The target was translation initiation factor IF-1 from a Candidatus Parcubacteria bacterium: MSNQDKEGKIILNGIVIESLPDTHFRVQLEDGAVLLAYMSGKMKYNRIRIYVGDKVEIELDSYGGKPKLIRRK

The starting binder was a nanobody (VHH): QVQLVESGGGLVQAGGSLRLSCAASGITSSLSRGGWYRQAPGKERELVAGIFSSGSTAYYADSVKGRFTISRDNAKNTVYLQMNSLKPEDTAVYYCAAGGEEDLALSYWGQGTQVTVSS

Here is the predicted structure of the unmutated complex.
């Protein structure tokens, strides 16, 4: 279930299937769809590490920009 | 490499329905997601709905949830937006957009189709 969480943002759930350079990740969503996402500035500031297999939340950009990995579960 | 062409816009009375189509041509096998965005005069472009190539994940802006339905026909490389219970505030230019698995942002955008909902 992809739901808007707060302030109308679209949040999708997935599992990291590949770690890529520059804090980018390939993420497989609950329905099997695959997208690229980049780590949020907040997570970088807090030095969060993301590994293959981690369950994550992805925020979609309201203007069609880059999907953002915003949380490790 | 990919061209997106919208169709199906027009003038409709409030409460009415329209179905928009977004046909993709070119090297479409790389596309993994698509969607619809809209822009009213003097406003920022906003997400309306999106769908992934798997076909089972669709998402909608709150303002259209329950009224609009996005779908895709992979054989025709076409994404549809069924718009029901239209309101004057739905008046905008509607843009189709798409991207591939290797694209971070949506890379391809259509020219837009006007939807005007009269009261």
């Amino acid at each position: 279930m992809s739901n808007q969480d707060k302030e109308g943002k679209i949040i999708l759930n997935g599992i990291v299937i590949e770690s890529l350079p520059d804090t980018h990740f390939r993420v497989q969503l609950e329905d099997g769809a695959v997208l690229l996402a980049y780590m949020s500035g907040k997570m970088k500031y807090n030095r969060i590490r993301i590994y293959v297999g981690d369950k994550v939340e992805i925020e979609l950009d309201s203007y069609g920009g880059k999907p953002k990995l915003i949380r490790r579960k | 490499q990919v061209q997106l062409v919208e169709s199906g816009g027009g003038l409709v009375q409030a409460g009415g329905s329209l179905r928009l189509s977004c046909a993709a041509s070119g090297i479409t096998s790389s596309l993994s997601r698509g969607g619809w965005y809209r822009q009213a005069p003097g406003k920022e472009r906003e997400l309306v709905a999106g769908i992934f190539s798997s076909g089972s994940t669709a998402y909608y802006a709150d303002s259209v949830k329950g009224r609009f339905t996005i779908s895709r026909d992979n054989a025709k490389n076409t994404v549809y937006l069924q718009m029901n219970s239209l309101k004057p505030e739905d008046t905008a230019v509607y843009y189709c957009a798409a991207g591939g698995e290797e694209d971070l942002a949506l890379s391809y955008w259509g020219q837009g189709t006007q939807v005007t909902v009269s009261s």

The site took in a largely hydrophobic strand surface of the target (I10, L12, L29, A33 to A37, L60), with H24, R26, the loop residue D31 and the loop from D61 to P67. The nanobody met it with CDR2, CDR3 and part of its framework. Numbering is sequential along each chain rather than by an antibody scheme, and all mutations are in the binder. Every effect described here rests on an assessment of a predicted interface, so structures and outcomes alike are computed, not measured.

The first candidate carried S53T in CDR2 and E101R in CDR3, and was expected to be a stronger binder than the start. Position 53 made no lasting contact with either side chain. E101 had rested against target V34, whereas the arginine only brushed target R26 and L36. These contacts did not explain the gain. With both mutations kept, this became the running best.

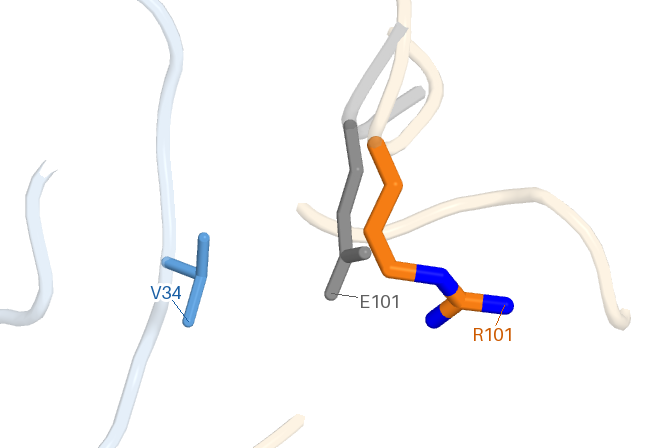
E101R near target V34, with the old side chain in gray, the new one in orange and target residues in blue. Only one of the repeated predictions is pictured each time, with dashes for its possible hydrogen bonds; a bond that most other predictions lack is treated as absent in the text.

With G55P, Y59F, A105P and L106Q, a much weaker binder was expected. The complex could not be modelled reliably, leaving only the old contacts as a guide. Binder Y59 in CDR2 had lain against target I10 and L60, while in CDR3, A105 met target G65 and L106 formed a backbone hydrogen bond with target G64. Proline restricts the backbone and may have distorted either loop, but no single mutation could be blamed.

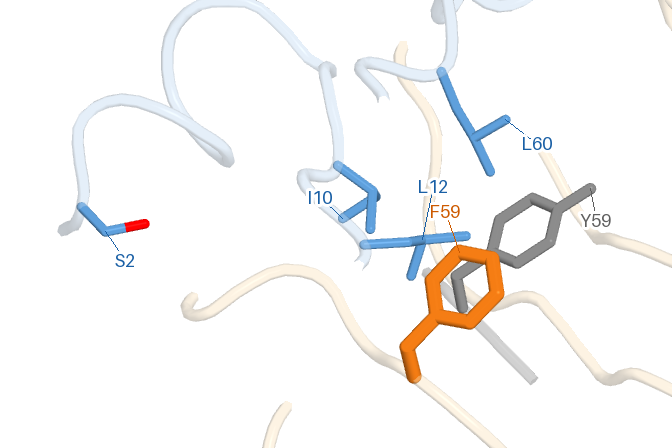
Y59F with target I10, L12 and L60.

R33K, S54D, D103Q and L104Y together were also expected to make a far weaker binder, and their placement on the target was uncertain. The first three positions had only grazed the target. Binder L104, however, had nestled among target H24, L36, A37 and K66, where a bulkier tyrosine may not have fitted.

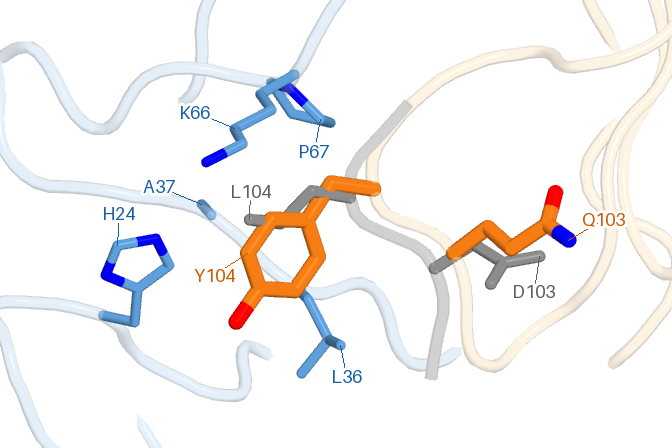
L104Y and D103Q with target H24, L36, A37 and K66.

Combining S32N in CDR1 with E102D in CDR3 left the expected binding about unchanged. The asparagine turned a glancing contact with target V34 into a hydrogen bond to its backbone. The aspartate, though shorter than glutamate, preserved the salt bridge to target R26. Neither mutation was kept at this point.

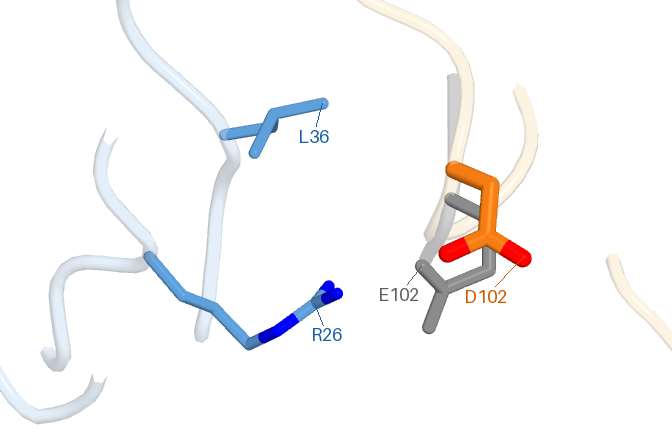
E102D with target R26 and L36.

A candidate with G55N, Y59L and L106Y was expected to be a much weaker binder than the running best. No dependable structure emerged. It removed the aromatic ring that had covered target I10 and L60, put a larger one beside target G64, and replaced a glycine near target D31. Any of these might have disturbed the fit.

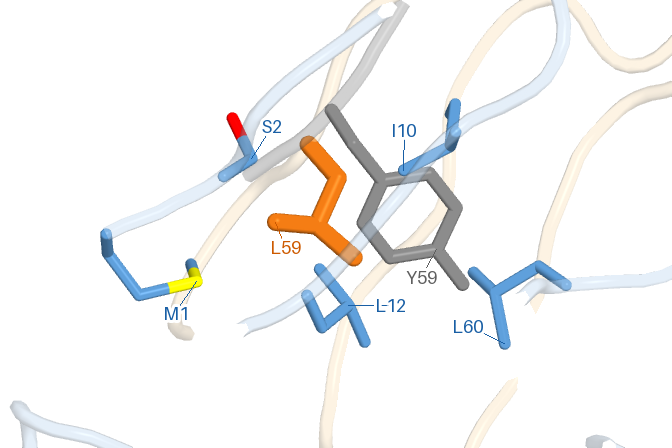
Y59L with target I10, L12 and L60.

S30I, E102D and A105G yielded a binder expected to be about as strong as the running best, which stayed in place. Position 30 in CDR1 remained out of steady contact, and aspartate again held the salt bridge to target R26. Without its methyl group, position 105 went from resting on target G65 to skimming the stretch from G64 to P67, suggesting that the methyl was dispensable.

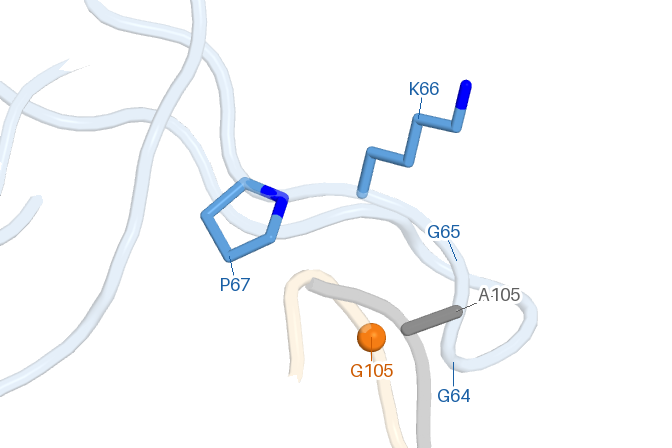
A105G beside target G64 to P67.

No real change in binding was expected from R101E, A105G and L106M, and they were set aside. The restored glutamate only brushed target R26, V34 and L36, and the glycine again lay lightly along the target loop. Methionine kept both of leucine's interactions with target G64, the close contact and the backbone hydrogen bond. A flexible hydrophobic side chain thus seemed acceptable at 106.

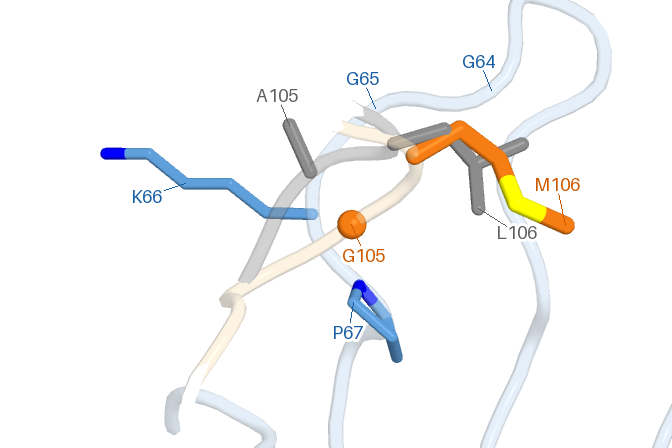
A105G and L106M beside target G64 to P67.

The set S54T, A58L, D103G and L106Y was expected to give a weaker binder. Its position on the target was unresolved. Of the residues replaced, only L106 had been firmly engaged, at target G64. Tyrosine there had now appeared in two weakened candidates, hinting at a poor fit against the loop, though other mutations accompanied it both times.

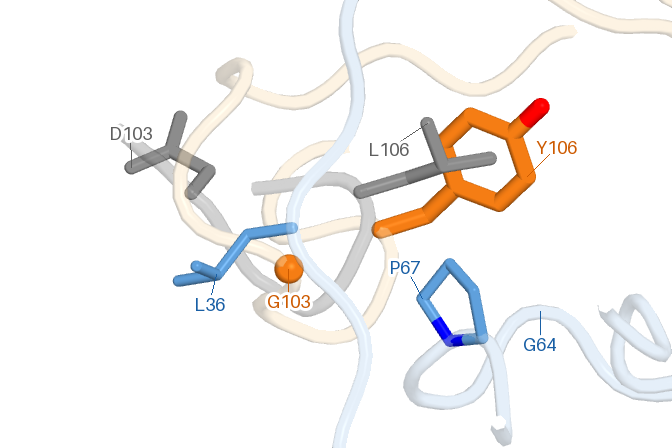
L106Y and D103G with target L36, G64 and P67.

Two CDR2 mutations, S54G and Y59S, produced what was expected to be a far weaker binder. The model could not place it with confidence. Binder S54 had made only fleeting contact with target G32 and A33, so the likelier cause was the loss of Y59. A small polar serine could hardly cover target I10 and L60 as the ring had.

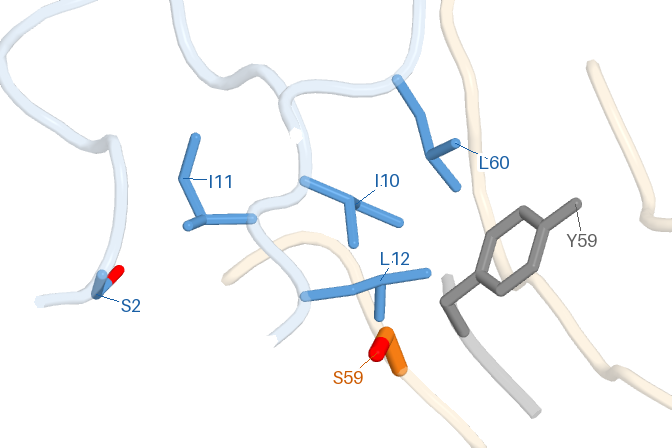
Y59S with target I10, L12 and L60.

For S56D with A58P, also in CDR2, the expectation was a weaker binder. Position 56 lost its backbone hydrogen bond to target D31, plausibly because the two aspartates repelled each other. Proline at 58 made no lasting contact but may have reshaped the backbone. Binder T57 also lost a hydrogen bond to target D31, and framework L47 lost its backbone bond to target S62.

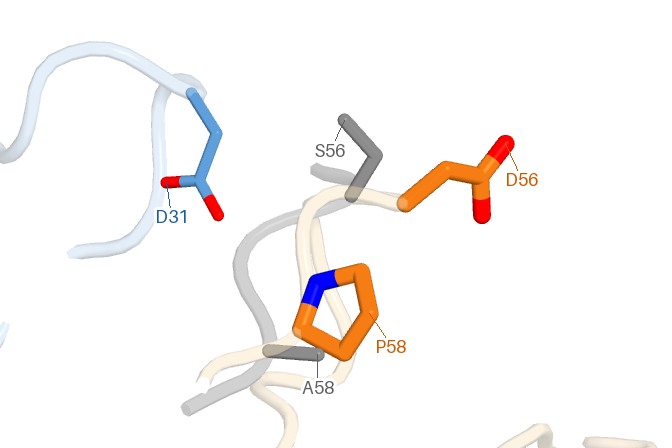
S56D and A58P near target D31.

The candidate bearing R33Y, Y59F, R101K and L106Y was expected to be a much weaker binder. It had no trustworthy bound structure. Binder R33 and R101 had been peripheral, whereas Y59 and L106 had sat directly against the target. Phenylalanine retains the ring at 59, so the missing hydroxyl may have mattered, but tyrosine at 106 was an equally plausible cause.

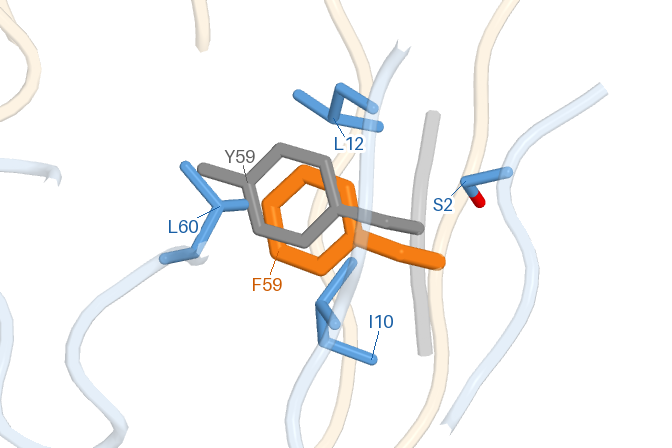
Y59F with target I10, L12 and L60.

A far weaker binder was likewise expected from F52K, S56G, T57G and E102D, for which no binding arrangement could be established. Binder F52 in CDR2 had occupied a hydrophobic patch formed by target L12, L29, A33 and L35, an unfavorable setting for a charged lysine. The glycines removed the hydroxyl with which T57 bonded to target D31 and probably loosened the loop. E102D had been tolerated before and was the least likely cause.

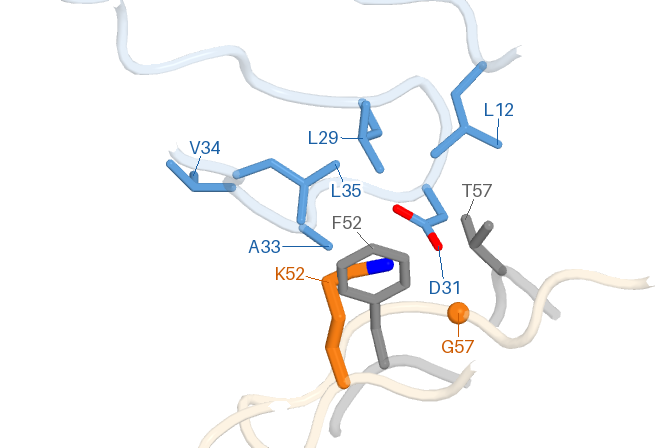
F52K and T57G with target L12, L29, D31, A33 and L35.

G34T, G99N, A105G and L106M made a candidate expected to be a much stronger binder, and it became the running best with all four. Neither position 34 in CDR1 nor 99 in CDR3 touched the target steadily, before or after. G105 skimmed the target loop, and M106 retained the contact and backbone bond with target G64. The contacts therefore did not account for the gain. Since A105G and L106M had been neutral alongside R101E, replacing the two glycines may have helped by steadying the binder's loops, although this was not tested separately.

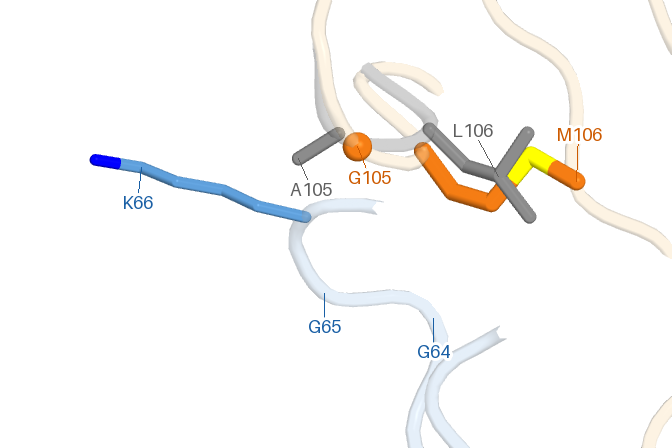
A105G and L106M beside target G64, G65 and K66.

Against this new running best, A58T, N99P, G100R and E102R were expected to give a weaker binder. Positions 58, 99 and 100 stayed clear of the target. Reversing the charge at 102 broke the salt bridge to target R26 and left the arginine just grazing target L36. That was the most visible explanation, though the proline could also have altered CDR3.

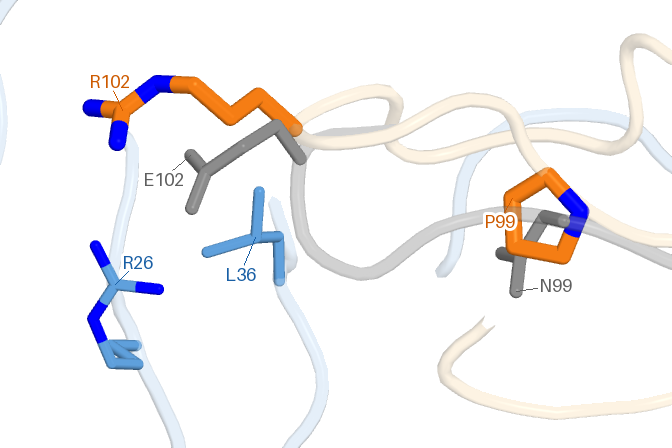
E102R and N99P with target R26 and L36.

S54F paired with Y59V was expected to be a far weaker binder. The phenylalanine gained nothing from its size and made only slight contact with target A33. Binder Y59 had spanned target I10, L12 and L60, while valine reached only I10 and L12. This suggested that hydrophobicity alone was insufficient at 59 and that reach mattered too.

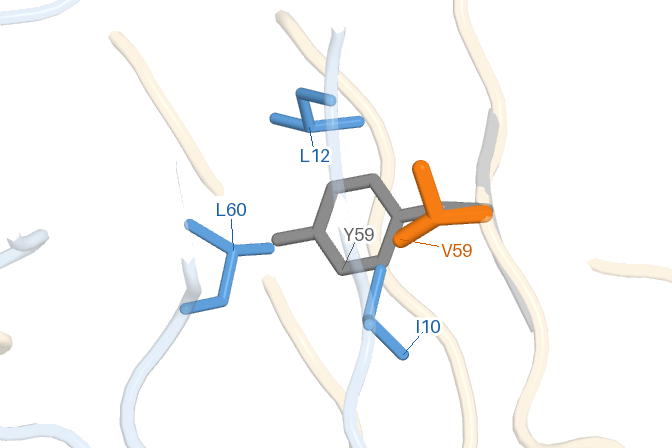
Y59V with target I10, L12 and L60.

With S30I, S32N and A58T, the nanobody was expected to be a stronger binder, and all three passed into the running best. Binder N32 again formed a hydrogen bond to the backbone of target V34, while positions 30 and 58 made no steady contact. The bond was a plausible contributor, but S32N had brought no gain earlier with E102D, so any benefit seemed to depend on the rest of the sequence.

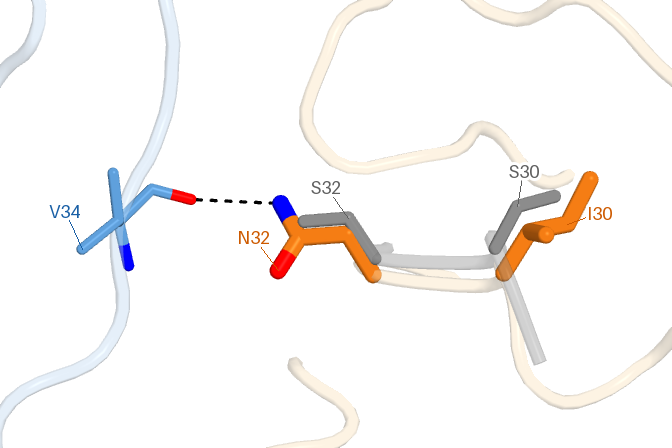
S32N and S30I near target V34.

F52L, Y59R, E102K and G105I added up to a binder expected to be much weaker. The modelled complex was unreliable. The mutations took both aromatic rings off the target's hydrophobic surface, substituting a charged group for one of them. They also replaced the acidic partner of target R26 with a lysine and added bulk beside the target loop. Their separate costs could not be told apart.

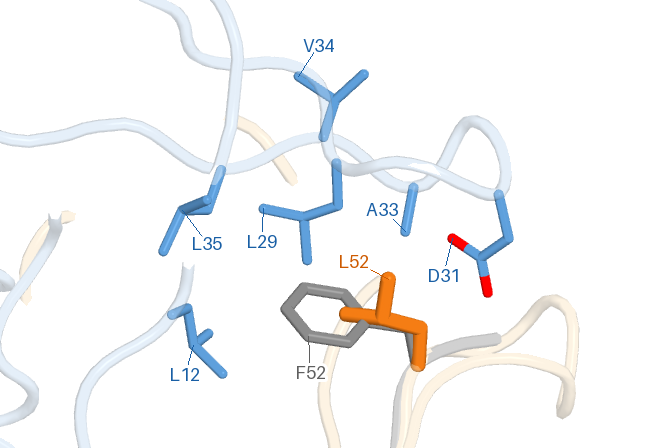
F52L laid onto the earlier design's pose, with target L12, L29, A33 and L35.

S54T and G105R were expected to make a binder neither stronger nor weaker, and were not carried forward. Threonine, like serine, only brushed target A33. The arginine made fuller contact with target G65 and K66 than glycine had, but brought its positive charge close to that of K66. The two effects may have cancelled.

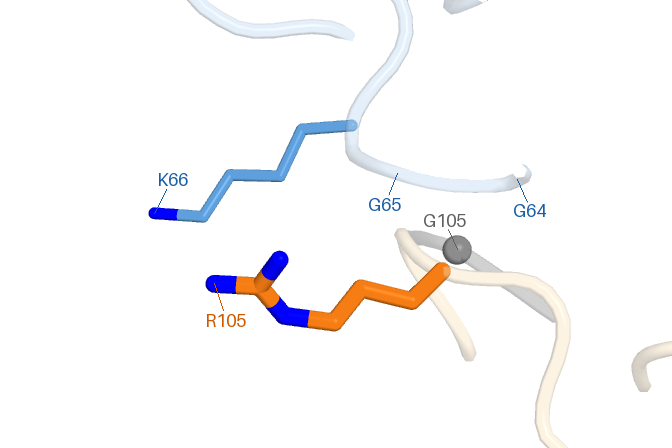
G105R beside target G64, G65 and K66.

The pair N32Y and G55D was expected to give a weaker binder. Tyrosine kept a hydrogen bond to the backbone of target V34, and the aspartate gained contact with target A33 and a bond to its backbone. However, framework Y37 and E44 lost their close contact with target Y63. The new bond may have come at the price of a shifted fit, or of an extra negative charge near target D31.

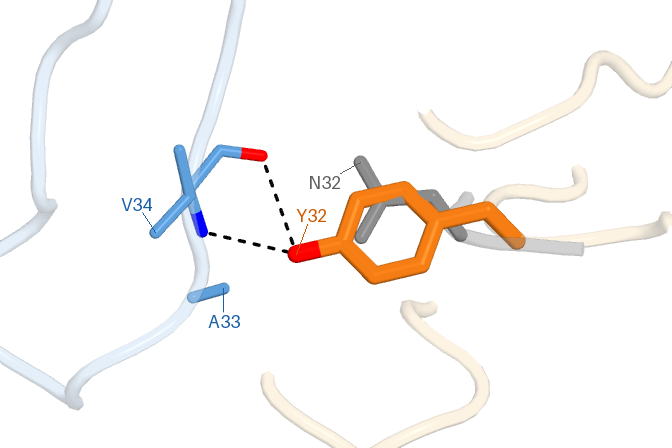
N32Y with target A33 and V34.

The overall best design carried S30I, S32N, G34T, S53T, A58T, G99N, E101R, A105G and L106M. It had a confidently predicted interface and was expected to be a much stronger binder than the start: QVQLVESGGGLVQAGGSLRLSCAASGITSILNRTGWYRQAPGKERELVAGIFTSGSTTYYADSVKGRFTISRDNAKNTVYLQMNSLKPEDTAVYYCAANGREDLGMSYWGQGTQVTVSS

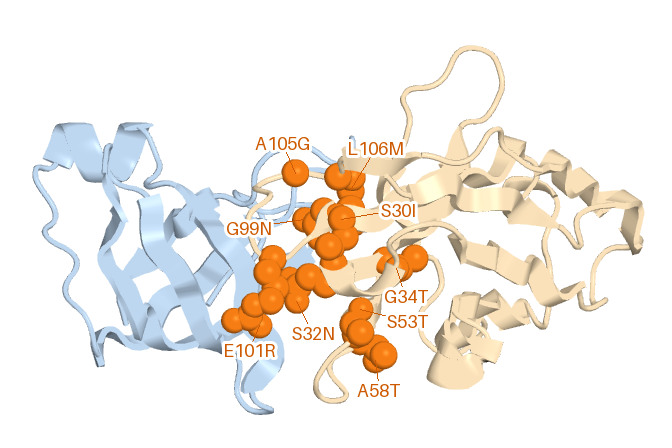
The whole final complex, with the target in pale blue, the binder in pale orange and side chains that differ from the start as orange spheres.

The predictions favored a binder that covered the target's hydrophobic strands with large side chains: F52 against target L12, L29, A33 and L35, Y59 against target I10, L12 and L60, and L104 against target H24, L36, A37 and K66. Every candidate that replaced one of these was expected to be much weaker, though each carried other mutations too.

Around that core, the predictions favored an acidic residue at binder 102 for target R26, small hydroxyl-bearing residues at 56 and 57 for target D31, and, more tentatively, asparagine at 32 for the backbone of target V34. The target loop from S62 to G64 was held by framework Y37, E44, R45, L47 and W109, which were never varied, and by leucine or methionine at 106. Position 105 tolerated alanine, glycine or arginine.

The changes to avoid, by these predictions, were acids near target D31, a positive charge at binder 102, tyrosine at 106 and prolines in CDR2 or CDR3. The improved candidates all preserved the core and included mutations at positions with no steady target contact, suggesting that support for the binding loops was worth exploring alongside new contacts.